Design review of an antibody Fv against a sigma-70 region 2 protein

The target was an RNA polymerase sigma-70 region 2 domain-containing protein from Thermomonosporaceae.

Target sequence: MTLEPPPDRELWIRARDGDERAFGELFDRHSRTIYNYCFRRTADWSAAEDLTSVVFMETWRRRAKVRLSTDSLLPWLYGVAANVLNNHRRSLRAASWFGWDVAEVEPVTVRVCEDV

Starting Fv, with its heavy (H:) and light (L:) chains each numbered sequentially: VH: EVQLQESGPSLVKPSQTLSLTCSVTGDSVTNQEWSWIRKFPGNKLEYMGYIDVPGDTGYHPSLKSRISITRDTSKNQYYLQLNSVTTEDTATYYCASLEQGVWGAGTTVTVSS VL: DIVLTQSPATLSVTPGDSVSLSCRASQSIRDFLHWYQQKSHESPRLLIKYATTRMSGIPSRFSGSGSGTDFTLSINSVETEDFGMYFCQQNMLLPYTFGGGTKLEIK

All structures and outcomes described here were computed, and none was measured in an experiment.

Trial 1 combined L:R30L and L:L94N and gave a far poorer predicted binder than the starting design, which remained the baseline. L:Arg30 had formed a salt bridge with target Glu49, hydrogen-bonded to Tyr35 and touched Val116, while L:Leu94 had rested against target Arg40. The variant could not be placed reliably. Removing either the charge or the hydrophobic contact could have been responsible.

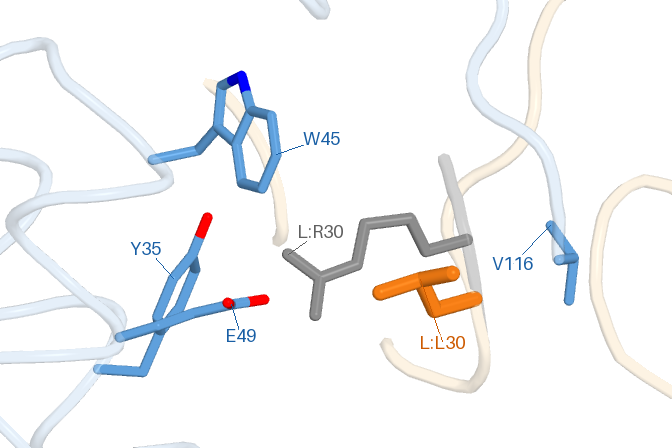
The L:R30L site with target Tyr35, Glu49 and Val116, showing the old side chain in gray, the new one in orange and target residues in blue. In every panel, a dashed line is a polar contact in that particular model; some don't hold up in repeat predictions, and the text doesn't count them.

Trial 2 introduced H:N31H and H:Q32F, and the modelled interaction got stronger. H:His31 lay against target Pro75, as the asparagine had. H:Gln32 had only grazed target Ser72 and Leu74, whereas the phenylalanine settled against both. Covering a partly hydrophobic patch with a ring was a plausible source of the gain, although neither edit was tested alone. Both entered the baseline.

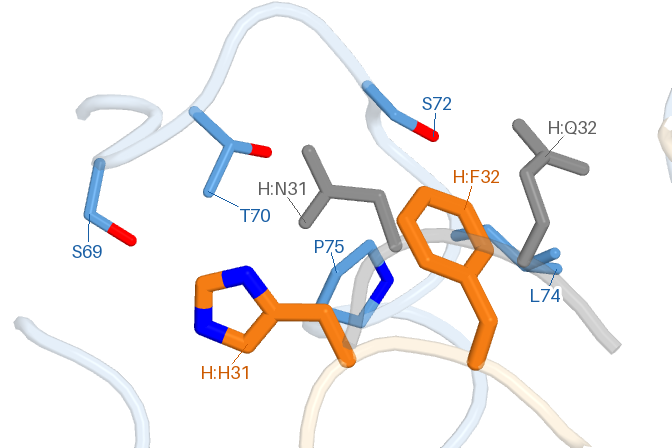
H:N31H and H:Q32F with target Ser72, Leu74 and Pro75.

Trial 3, H:P54E with H:E99D, was predicted to stabilize the complex, and both edits were carried forward. H:Pro54 had touched target Tyr37; the glutamate reached Arg41 and Ala82 instead, and H:Val53 took up the Tyr37 contact. The shorter H:Asp99 still touched target Thr33, but moved its hydrogen bond from that residue to Tyr78 and also met Leu74. Elsewhere, L:Asp31 gained packing against target Arg32 and the L:Gly57 backbone bonded to target Glu4, while L:Arg30 lost its bond to target Tyr35. The benefit could not be assigned to one edit.

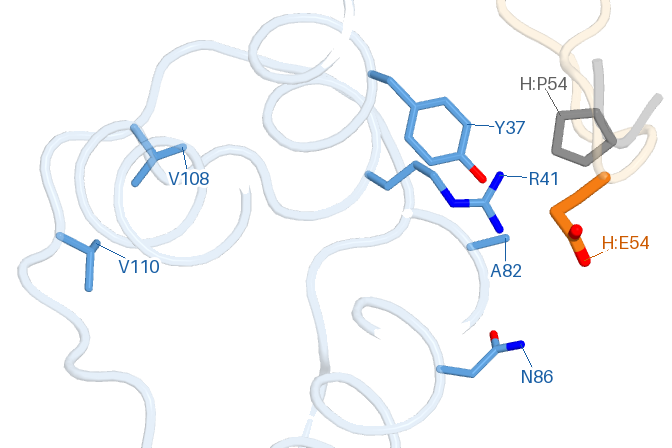
H:P54E with target Tyr37, Arg41 and Ala82.

Trial 4, L:S56H, was predicted to be harmless but no improvement, so the baseline kept its serine. Both side chains hydrogen-bonded to target Glu4. The histidine also leaned against that loop residue, but the extra contact apparently added little.

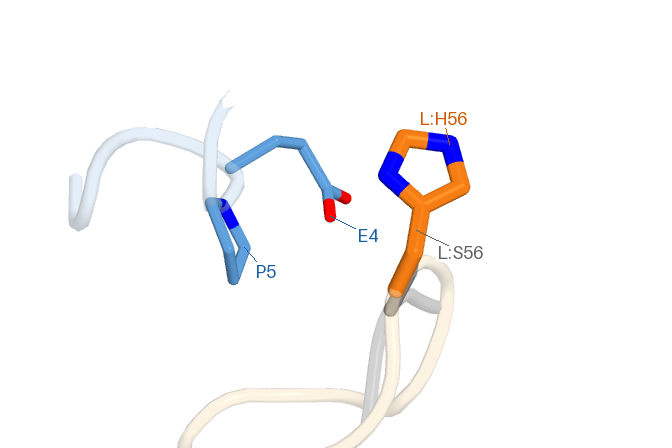
L:S56H with target Glu4 and Pro5.

In trial 5, H:Y50Q made the modelled interaction weaker and was dropped. H:Tyr50 had both lain against target Arg40 and hydrogen-bonded to it, whereas glutamine scarcely reached it. The binder shifted, and H:Glu54 lost contact with target Arg41. A flexible amide probably could not replace the broad aromatic surface that tyrosine offers an arginine.

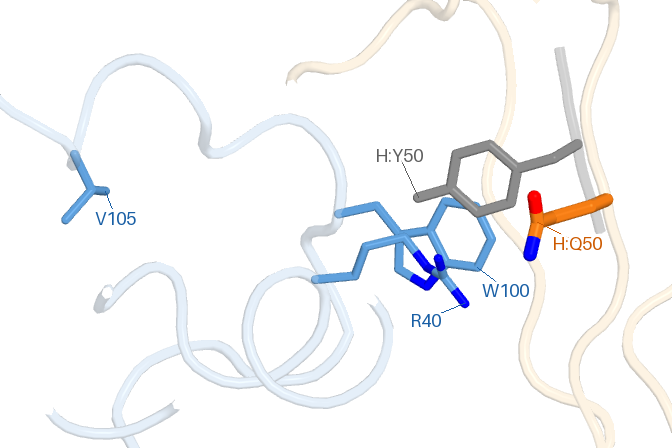
H:Y50Q with target Arg40, Trp100 and Val105.

Trial 6 made the edit L:Y50W, which was predicted to be helpful and joined the baseline. The old and new rings both rested against target Arg32, so no new partner explained the gain. The larger indole may have covered the arginine more fully or offered a better cation–π interaction.

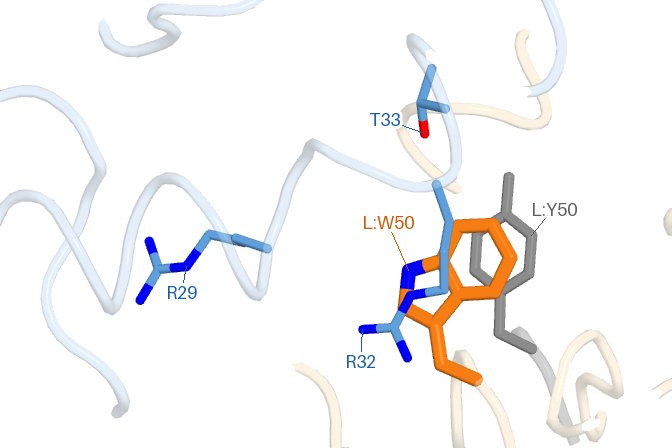
L:Y50W with target Arg29, Arg32 and Thr33.

Trial 7 paired H:D99R with L:Y96E and was predicted to destabilize the complex severely, so neither was kept. H:Asp99 had hydrogen-bonded to target Tyr78 beside Thr33 and Leu74, and L:Tyr96 had bonded to target Arg40. No dependable binding arrangement emerged for the variant. Arginine may have been too long for the aspartate's site, or glutamate, despite its complementary charge, may have failed to reproduce the tyrosine's geometry.

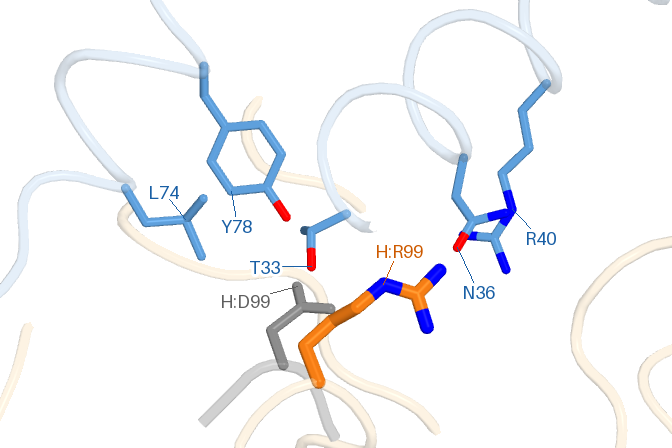
H:D99R with target Thr33, Leu74 and Tyr78.

Trial 8 restored two starting residues through H:H31N and H:E54P, giving a poorer predicted binder than the baseline, which stood. H:Asn31 still touched target Pro75. H:Pro54 regained target Tyr37, but the Ala82 contact went and H:Val53 lost its own hold on Tyr37. At least one of H:His31 and H:Glu54 therefore seemed to contribute.

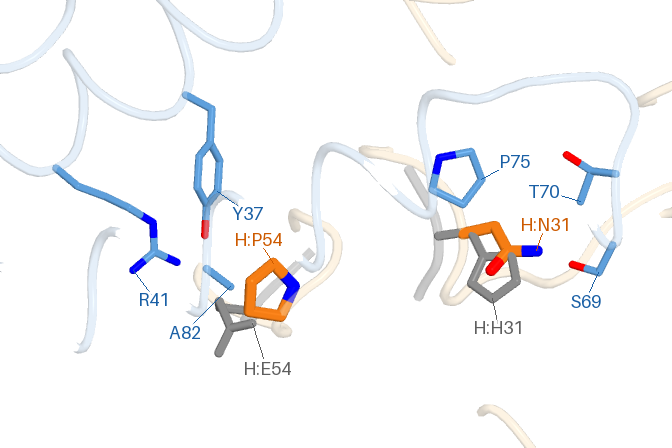
H:H31N and H:E54P with target Tyr37, Pro75 and Ala82.

With H:F32I and H:Y50K in trial 9, the modelled interaction became far weaker, and the pair was discarded. H:Phe32 had covered target Leu74 and Pro75 in the baseline, and H:Tyr50 had held target Arg40. The variant's position was uncertain, but lysine would have brought a positive charge toward that arginine, and isoleucine might have covered the hydrophobic patch less well.

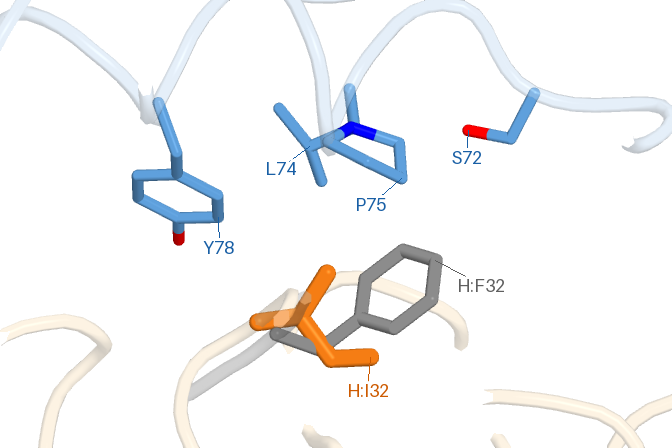
H:F32I with target Leu74, Pro75 and Tyr78, the variant overlaid on the baseline's pose.

Trial 10, H:E33L with L:F32Y, was predicted to be very harmful and was not adopted. H:Glu33 had formed a salt bridge with target Arg40, while L:Phe32 had nestled among target Arg32, Tyr35 and Asn36. The new contacts could not be modelled with confidence. Leucine cannot form a salt bridge, which suggested one cause, though crowding by the added hydroxyl could not be excluded.

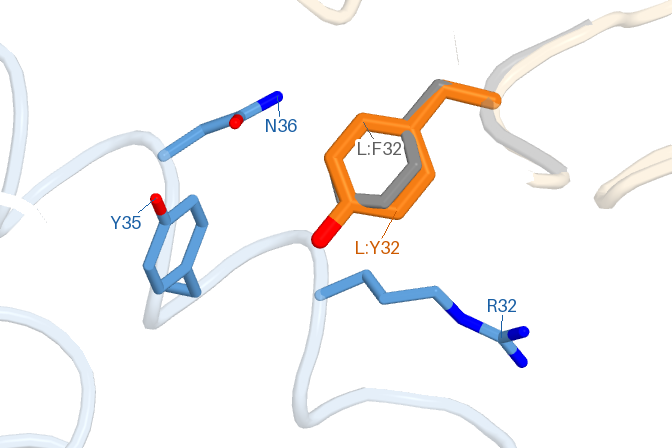
L:F32Y with target Arg32, Tyr35 and Asn36, the variant overlaid on the baseline's pose.

Trial 11 combined H:H31G and H:E54P, weakening the modelled interaction and leaving the baseline unchanged. Glycine only brushed target Pro75 and Tyr78, where histidine had sat against Pro75. H:Pro54 again exchanged target Ala82 for Tyr37, and H:Val53 again lost Tyr37. The binder also moved, and H:Tyr50 lost its hydrogen bond to target Arg40. The echo of trial 8 suggested that proline arranged this loop less favorably, but that edit was never isolated.

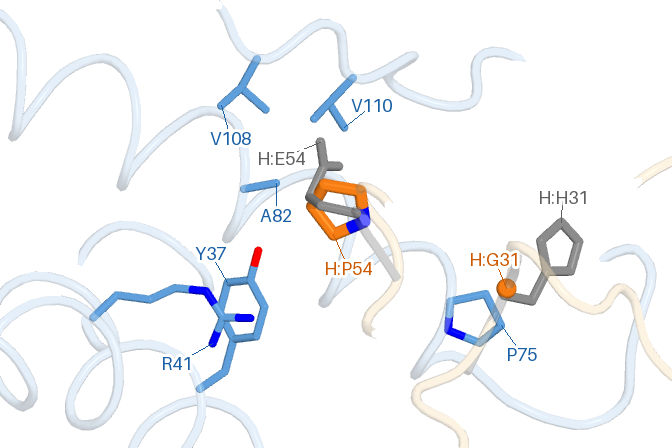
H:E54P and H:H31G with target Tyr37, Pro75 and Ala82.

Trial 12, H:D52Y, was predicted to destabilize the complex and was set aside. H:Asp52 had touched target Tyr37 and formed a salt bridge with Arg41; tyrosine instead met Tyr37, Arg40 and Tyr78. The binder shifted, bringing H:Tyr47 and H:His60 against target Trp100 and H:Pro61 against target Gly99. It lost the hydrogen bonds from H:Tyr50 to target Arg40 and from L:Gly57 to target Glu4, along with the H:Val53 contact with target Tyr37. The added packing apparently did not repay these losses and the missing salt bridge.

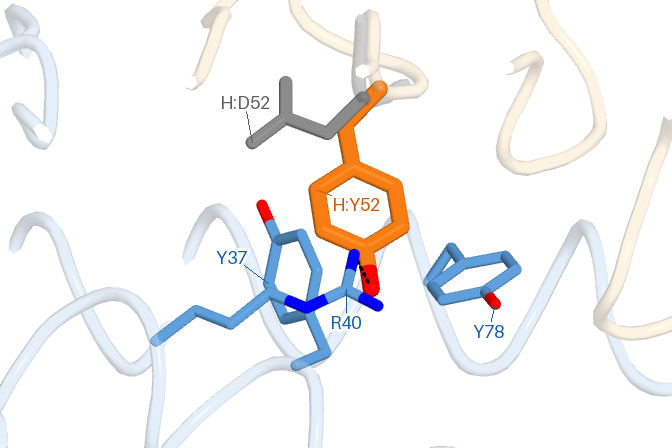
H:D52Y with target Tyr37, Arg40 and Tyr78, the old binder overlaid on the new pose.

In trial 13, H:Y50N and L:D31R produced a far poorer predicted binder, and neither was retained. H:Tyr50 had engaged target Arg40, and L:Asp31 had formed a salt bridge with target Arg32. No trustworthy placement was found. Losing the ring was probably costly, as in trial 5, and the charge reversal would have set one arginine against another.

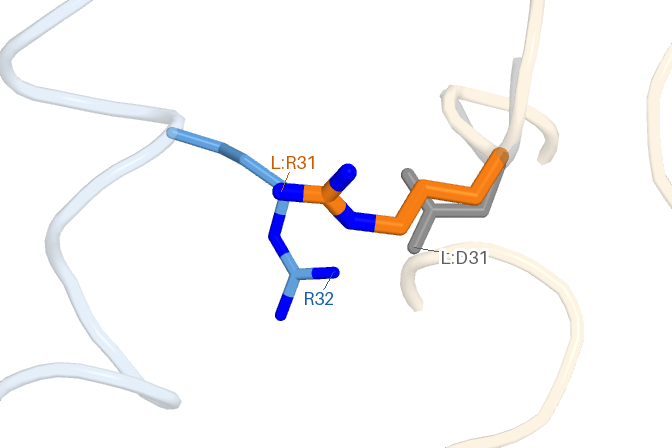
L:D31R with target Arg32, the variant overlaid on the baseline's pose.

Trial 14 brought together H:E33M and L:W50T, a pair predicted to be very harmful and left out of the baseline. The edits removed the acid paired with target Arg40 and the ring lying against target Arg32, and the resulting complex was too uncertain to interpret. As in trial 10, an uncharged replacement for H:Glu33 accompanied a large loss, but the second edit again prevented a clean attribution.

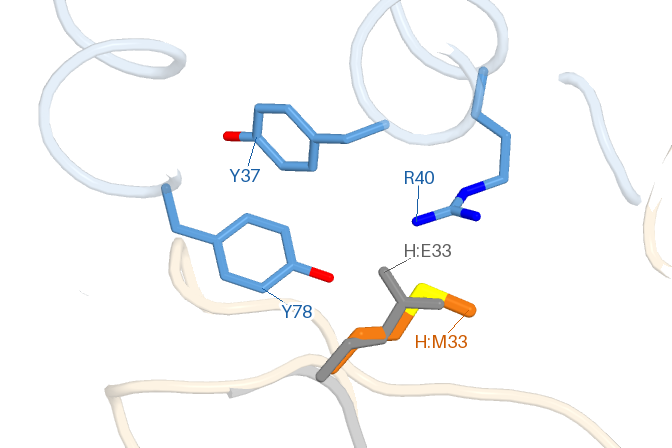
H:E33M with target Tyr37, Arg40 and Tyr78, the variant overlaid on the baseline's pose.

Trial 15 introduced L:R30I and L:Y96R, and the modelled interaction got much weaker, so both were rejected. L:Arg30 had only skimmed target Tyr35 in this baseline, and isoleucine found no consistent partner. L:Arg96 replaced a hydrogen bond to target Arg40 with a nearby positive charge, and the binder shifted. Repulsion seemed the likelier cause, since L:Arg30 had little contact to lose.

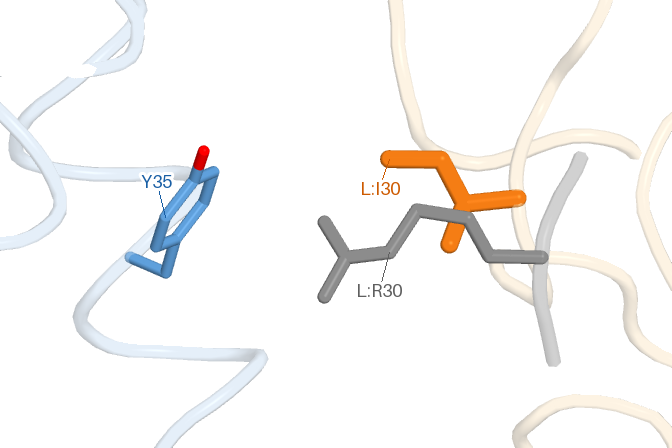
L:R30I with target Tyr35.

The best design overall was the baseline set in trial 6, carrying H:N31H, H:Q32F, H:P54E, H:E99D and L:Y50W. It was a far better predicted binder than the start, and its interface was modelled with confidence.

Final sequence: VH: EVQLQESGPSLVKPSQTLSLTCSVTGDSVTHFEWSWIRKFPGNKLEYMGYIDVEGDTGYHPSLKSRISITRDTSKNQYYLQLNSVTTEDTATYYCASLDQGVWGAGTTVTVSS VL: DIVLTQSPATLSVTPGDSVSLSCRASQSIRDFLHWYQQKSHESPRLLIKWATTRMSGIPSRFSGSGSGTDFTLSINSVETEDFGMYFCQQNMLLPYTFGGGTKLEIK

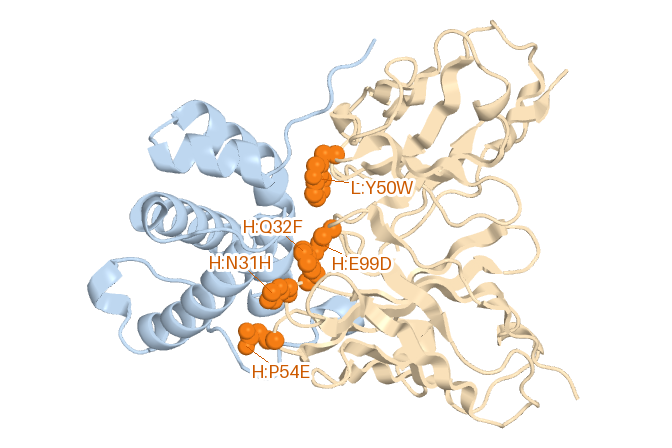
The whole final complex, with the target in pale blue, the binder in pale orange and the side chains that differ from the start as orange spheres.

The predictions favored a binder that met three target arginines with acidic and aromatic side chains. Target Arg40 took a salt bridge from H:Glu33, hydrogen bonds from H:Tyr50 and L:Tyr96, and nonpolar contact from L:Leu94. Target Arg41 paired with H:Asp52 and H:Asp56, while target Arg32 was held by L:Asp31 and the rings of L:Phe32 and L:Trp50. Single edits gave the clearest evidence, favoring tyrosine over glutamine at H:50, aspartate over tyrosine at H:52, and tryptophan over tyrosine at L:50.

Around that core, paired edits supported the rings of H:His31 and H:Phe32 over target Pro75 and Leu74, a short acid at H:99 bonding to target Tyr78, and glutamate over proline at H:54, with H:Val53 against target Tyr37. Serine and histidine served about equally at L:56. The predictions disfavored designs that put positive charge near the target's arginines, stripped away the acids or rings around them, or traded a salt bridge for bulk, even when that bulk touched more of the target.